The target is a Roadblock/LAMTOR2 domain-containing protein from an unclassified Amoebophrya.

Target sequence: MAGGQTSDVESILKAYQTEYPTVIGYVLMNADGIPCKWDADHVSYDRAVMVSALMMDYVQNCKKSLRELIPGPESELQNVRLRTTDGVELVAISANEYTLVTMQNCTGMPWDFGEQEGGGGGAAPAEGGGS

Starting minibinder: SREGMTREEREREEREELELMITVYQIGITLIIQEMPALAKEQREELKELSEKAAAAGDSIEALKEVVRELKALYRELVEMSKQ

Co-folded model of the target and the binder:
Amino acid sequence: MAGGQTSDVESILKAYQTEYPTVIGYVLMNADGIPCKWDADHVSYDRAVMVSALMMDYVQNCKKSLRELIPGPESELQNVRLRTTDGVELVAISANEYTLVTMQNCTGMPWDFGEQEGGGGGAAPAEGGGS
Amino acid sequence: SREGMTREEREREEREELELMITVYQIGITLIIQEMPALAKEQREELKELSEKAAAAGDSIEALKEVVRELKALYRELVEMSKQ
């Protein structure tokens, strides 16, 4: 992709996050479990690699288990949803051998994807402070 | 440089980018539909039709571009529906 500092694919992912602010992070990975696009403003490269490796392994194990539990061509894994006690929902969904992992804050409260800086300085949810 | 690439290499890269755009739209559309499945029945059928159209496009860059345009329109419709 020439001239664009952001590819057309990255633009689509960013637009999705803008439309759905509960999405606090994302990682798009290829068939080998290698991240090719990720939410670099909130997810470091090292975290994108970790998410990709762990979720690819998890998704593959889920596929294997599902085929044993519900054999048949109509029982293909569509997506995986994991919900933490902190109210973060991880959704892994695949198409055409790519997998997108989204992290969604389903609490209605501000949440930092493990990268909070300055102990709640300007980023803390505040009544009127906005910081 | 791009000038060091063959015509075949440039076309392959363009097809790969278009296919990835289709993939990301398919995923994004599916995620929105899952939040409102009863309201988005027609959109689910349109996604299925567009996905079949993408598979039928083969190596045609023009056919792939048309699918991208249609998926973008479907995505925009679903975003508007989701915010009502």

All structures and binding outcomes here are computer predictions, not measurements.

So if I introduce I27K and E35Y into the binder's first helix, does predicted binding go down?

Result: Yes, it drops sharply, and the model cannot place the binder reliably. In the starting design, our baseline, Ile27 rests on the target's Ser94, Ala95 and Leu100, while Glu35 forms a salt bridge with target Arg81. Burying a charge in that largely nonpolar patch or losing the bridge could each be costly.

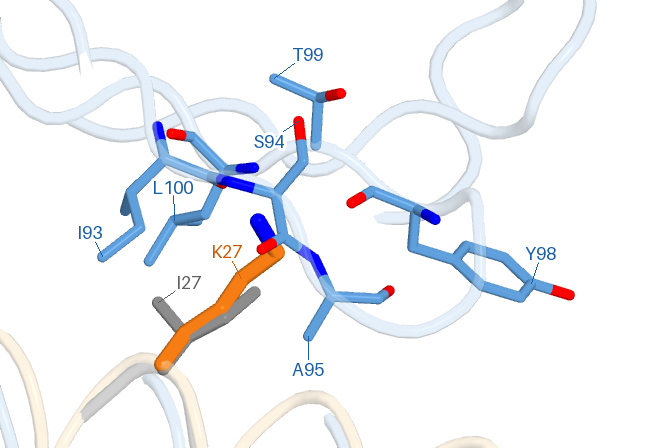
I27K, laid onto the earlier pose near target Ser94, Ala95 and Leu100, with the old side chain gray, the new one orange and target residues blue. Dashes in these pictures mark polar contacts in a single prediction; the text goes by what most predictions agree on, which may be fewer bonds.

Do E17Y and L20H, both in helix 1, reduce the binder's predicted affinity for the target?

Result: Yes, they reduce it greatly, leaving no dependable pose. Glu17 sits near the target's like-charged Asp8, and Leu20 nestles against target Val9, Leu28 and Tyr98. Polar histidine may suit that greasy patch poorly, though either substitution could be responsible.

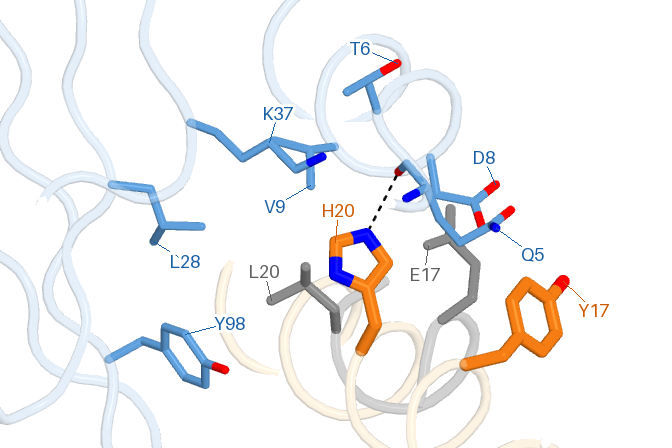
E17Y and L20H near target Asp8, Val9, Leu28 and Tyr98.

Do T23I and I32V in helix 1 make the modelled association less stable?

Result: Yes, it becomes much less stable. Thr23 touches the target's Ala95, Asn96 and Tyr98 and hydrogen-bonds to Asn96; isoleucine, lacking a hydroxyl, keeps only Tyr98. Shortening Ile32 preserves contact with target Tyr20 but gives up Tyr16. Both losses may contribute.

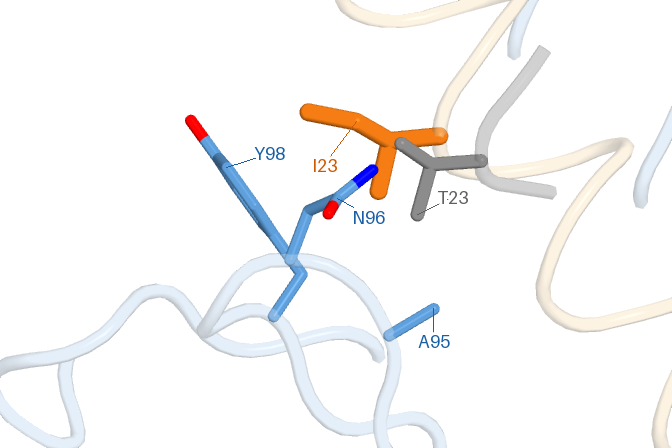
T23I beside target Ala95, Asn96 and Tyr98.

If I introduce S82M in helix 3, does predicted binding go down?

Result: Yes, it drops. Methionine still touches target Tyr20 but loses serine's hydrogen bond to it, and binder Tyr75 comes away from target Tyr16. A small polar side chain seems to fit better here.

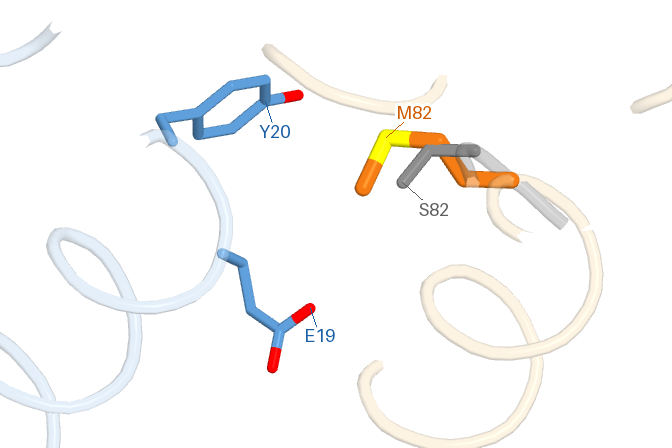
S82M beside target Glu19 and Tyr20.

Do Q34F in helix 1 and L78P in helix 3 reduce predicted affinity?

Result: Yes, severely, and the binder's placement becomes uncertain. Phenylalanine cannot reproduce Gln34's hydrogen bond to target Arg81. Leu78 only grazes target Tyr20, but proline there could disrupt the helix itself.

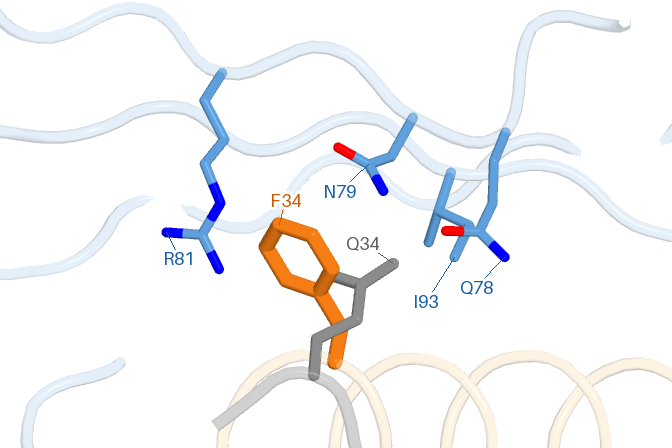
Q34F near target Asn79, Arg81 and Ile93.

Do E17Q in helix 1 and Y75H in helix 3 make the modelled association less stable?

Result: Yes, far less stable, with no trustworthy pose. Glutamine removes the like charge near target Asp8, while histidine replaces the larger ring that leans on target Tyr16. Any relief from repulsion appears to be outweighed.

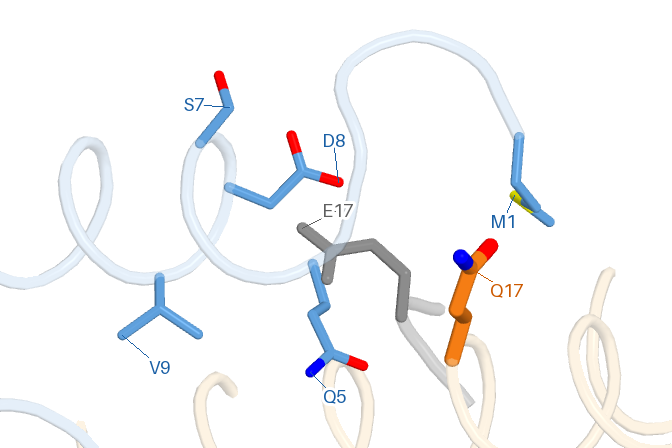
E17Q near target Ser7, Asp8 and Val9.

So if I introduce E17F with I32V in helix 1, does predicted binding go down?

Result: Yes, it falls steeply, and no convincing pose emerges. The pair puts a bulky ring near target Asp8 and trims the side chain spanning target Tyr16 and Tyr20. Their effects cannot be separated.

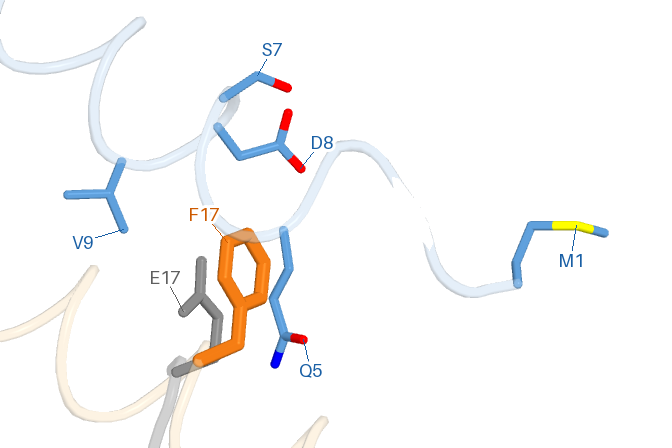
E17F near target Gln5, Asp8 and Val9.

Do M21G in helix 1 and Y75M in helix 3 reduce predicted affinity?

Result: Yes, by a wide margin. Met21 covers the target's Asp8 and Ile12, whereas glycine hardly reaches the surface and tends to loosen helices. Met75 only brushes target Tyr16. Binder Val24 gains target Leu28, but helix 3 loses Ser82's hydrogen bond and Lys83's salt bridge to target Glu19.

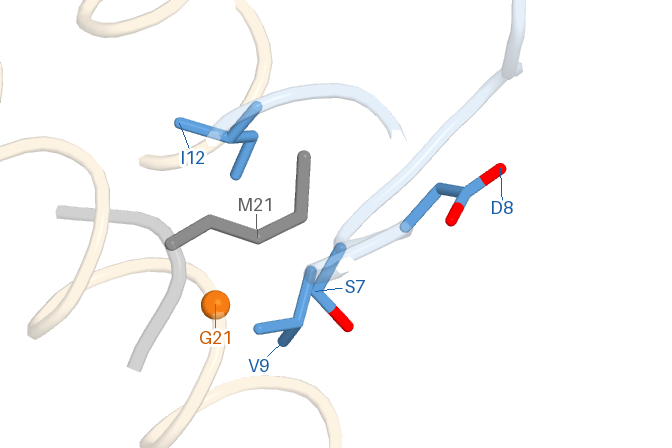
M21G beside target Asp8, Val9 and Ile12.

Do Y25L in helix 1 and Y75H in helix 3 make the modelled association less stable?

Result: Yes, it becomes less stable. Leucine keeps Tyr25's contact with target Ile12, but His75 makes no lasting contact. Binder Leu31 also leaves target Tyr16, and Ser82 loses its hydrogen bond, suggesting a looser grip around the target's two neighboring tyrosines.

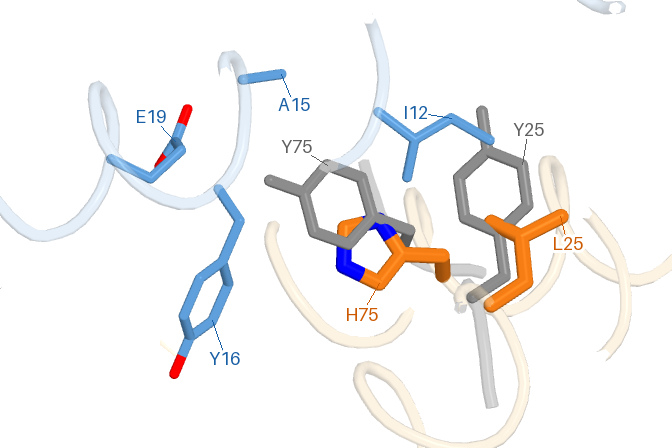
Y25L and Y75H near target Ile12, Ala15 and Tyr16.

If I introduce L20K and Y25L in helix 1, does predicted binding go down?

Result: Yes, it drops. Leu25 again holds target Ile12. Lysine's carbon chain reaches target Val9 and Tyr98 but misses Leu28, which binder Val24 picks up. Binder Ile27 slips off target Ser94 and Glu35's salt bridge breaks, so the cost may be spread along the helix.

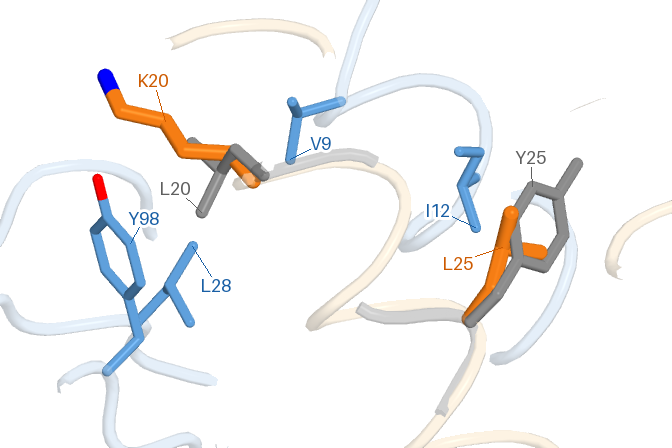
L20K and Y25L near target Val9, Ile12, Leu28 and Tyr98.

Do V24Q in helix 1 and K83E in helix 3 reduce predicted affinity?

Result: Yes, greatly, and the binder docks differently. Val24 lies on the target's Ile12 and Leu13; glutamine instead meets Ile93 and Ala95 and hydrogen-bonds to Tyr98's backbone. Reversing Lys83's charge removes its salt bridge with target Glu19. Either could unsettle the original pose.

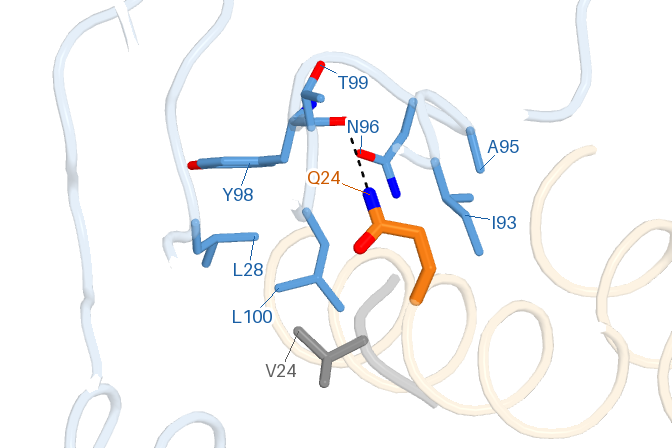
V24Q near target Ile93, Ala95 and Tyr98.

Do I27M and Q34E in helix 1 make the modelled association less stable?

Result: No, it becomes more stable. Met27 keeps isoleucine's partners and adds the target's Leu28, Ile93, Tyr98 and Thr99, plausibly because its flexible, uncharged chain molds to the strands. Glu34 turns the hydrogen bond with target Arg81 into a salt bridge and hydrogen-bonds to Asn79, although binder Leu31 leaves target Tyr16. Either substitution may drive the gain, and both enter the baseline.

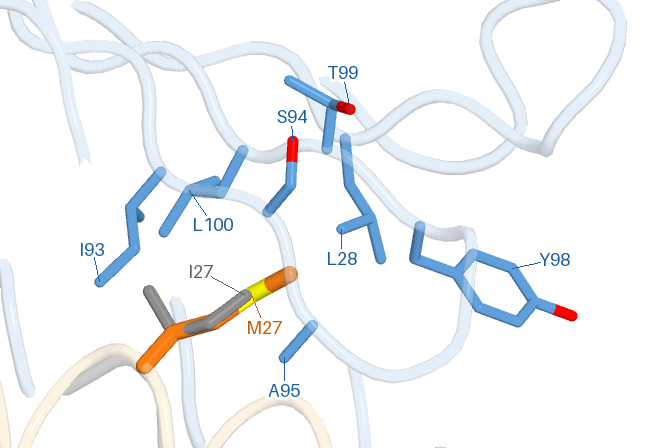
I27M among target Leu28, Ile93, Ala95, Tyr98 and Leu100.

So if I introduce Y25F in helix 1 and V79K in helix 3, does predicted binding go down?

Result: Yes, it drops sharply. Phe25 retains target Ile12. Val79 touches target Glu19 and Tyr20, and lysine trades Tyr20 for a salt bridge with Glu19. Meanwhile binder Ile32 leaves target Tyr16, and Glu35 and Ser82 lose their polar links. One new bridge apparently cannot compensate.

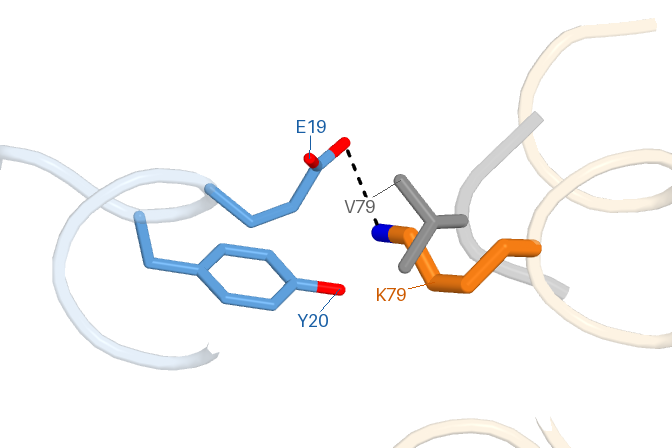
V79K beside target Glu19 and Tyr20.

Does I32P in helix 1 reduce predicted affinity?

Result: Yes, drastically. The pose shifts, moving this position from the target's Tyr16 and Tyr20 to Asn79, Arg81 and Val91. Other contacts form, but binder Thr30 leaves target Ile93 and Glu34 loses both polar links. Proline probably distorts the main binding helix.

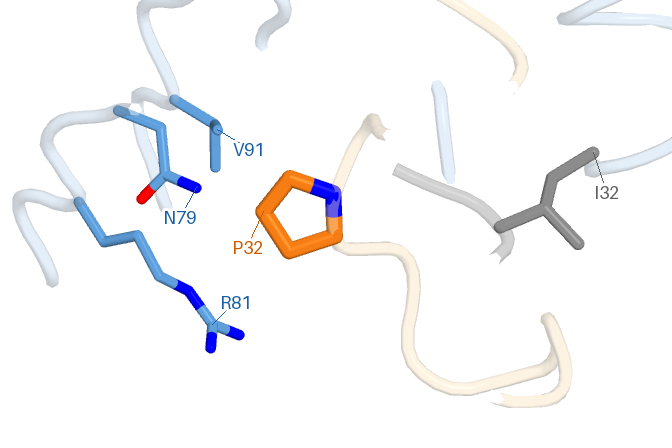
I32P near target Asn79, Arg81 and Val91, with the old binder laid onto the new pose.

Does E17L in helix 1 make the modelled association less stable?

Result: Yes, it becomes less stable. In the current baseline, Glu17 hydrogen-bonds to the backbone of target Asp8 and Val9, while leucine merely touches target Gln5. Those bonds seem to be worth more than the nearby like charge costs.

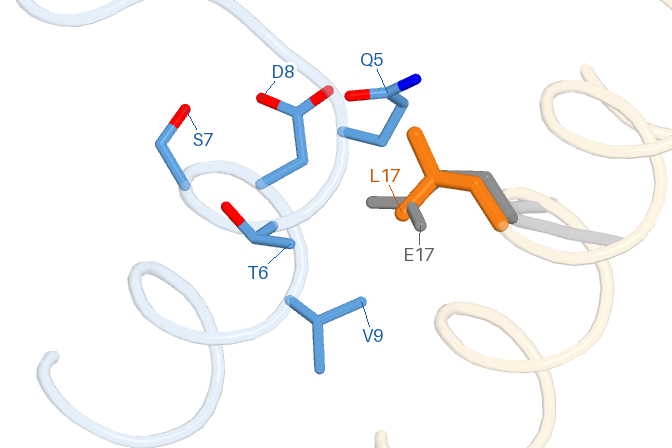
E17L near target Gln5, Asp8 and Val9.

If I introduce E17H and L31N in helix 1, does predicted binding go down?

Result: Yes, it falls a long way. Histidine touches and hydrogen-bonds to target Asp8 but loses the bond to Val9. Leu31 sits on target Ile93, which polar asparagine only skims. Binder Leu20, Met21 and Met27 also shed nonpolar contacts, suggesting a poorer fit overall.

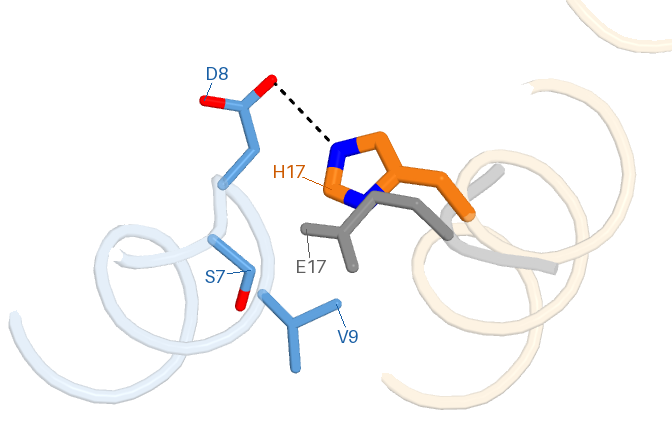
E17H near target Ser7, Asp8 and Val9.

Does G28I in helix 1 reduce predicted affinity?

Result: No, it raises it. Glycine scarcely reaches target Tyr16, while isoleucine presses against the ring, probably filling a gap and perhaps steadying the helix. Binder Tyr75 gains a hydrogen bond to target Ala15's backbone, though Met27 loses target Leu28. G28I joins the baseline.

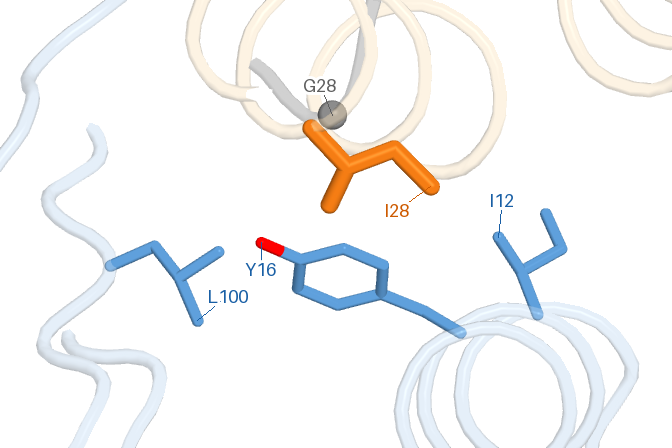
G28I near target Ile12, Tyr16 and Leu100.

Do R44E in helix 2 and Y75F in helix 3 make the modelled association less stable?

Result: No, stability is about the same, and the baseline stands. Position 44 stays clear of the target with either charge. Phe75 loses the hydrogen bond but lies against target Ala15 and Tyr16, suggesting that the ring matters more than its hydroxyl.

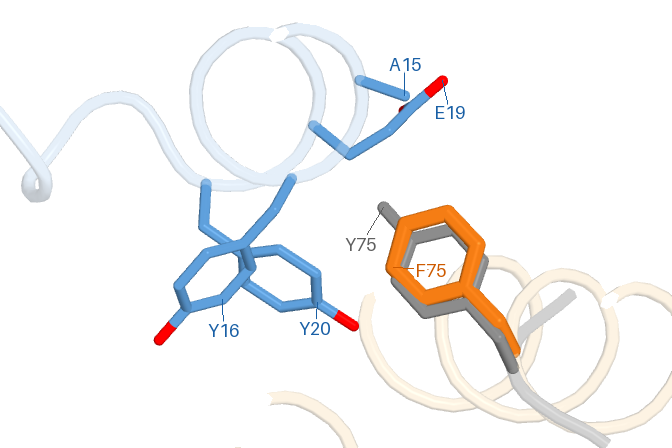
Y75F beside target Ala15 and Tyr16.

So if I introduce I28L in helix 1, does predicted binding go down?

Result: No, it holds roughly steady. Leucine also covers target Tyr16, so nonpolar bulk seems more important than exact branching. Gains at binder Met27 and Lys83 accompany losses at Val24 and Tyr75, and the baseline keeps isoleucine.

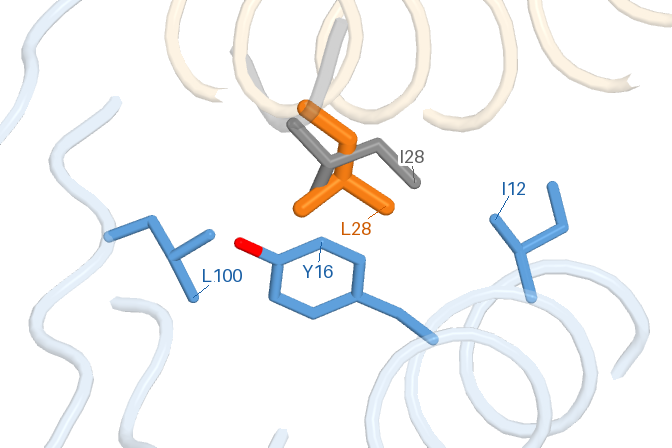
I28L near target Ile12, Tyr16 and Leu100.

The best design carries I27M, G28I and Q34E. It is predicted to bind far better than the start, with a confidently modelled interface.

Final sequence: SREGMTREEREREEREELELMITVYQMIITLIIEEMPALAKEQREELKELSEKAAAAGDSIEALKEVVRELKALYRELVEMSKQ

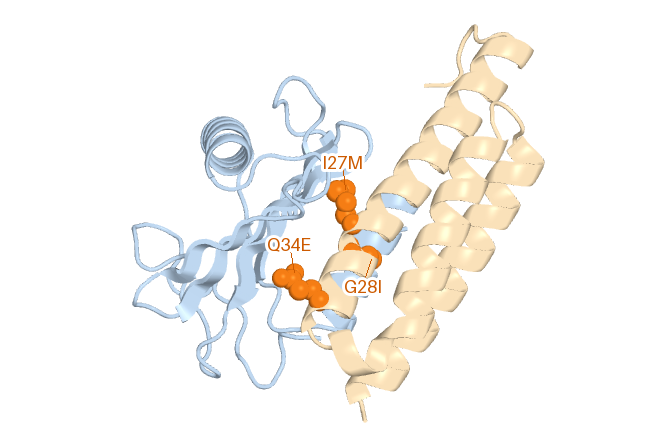
The final complex, with the target pale blue, the binder pale orange and side chains that differ from the start as orange spheres.

For this target, the predictions favor a nonpolar face on binder helix 1. Leu20, Met21 and Val24 cover the patch around target Val9, Ile12 and Leu28, while Met27 and Leu31 meet the strands around Ile93. Isoleucine or leucine at binder position 28 covers target Tyr16, with Ile32 spanning Tyr16 and Tyr20. Helix 3 helps enclose those tyrosines with a six-membered aromatic ring at 75, Val79 and a small, hydrogen-bonding Ser82.

Around that core, the favored design places polar partners: Glu17 for the backbone of target Asp8 and Val9, Thr23 and Gln26 for target Asn96, and Glu34 and Glu35 for target Arg81. The predictions argue against helical prolines, shrinking the packing side chains, putting polar or charged groups on the nonpolar face, and replacing Glu17 merely because it sits near another acid. Many of these preferences come from paired substitutions, so the evidence is most direct at binder positions 17, 28, 32 and 82.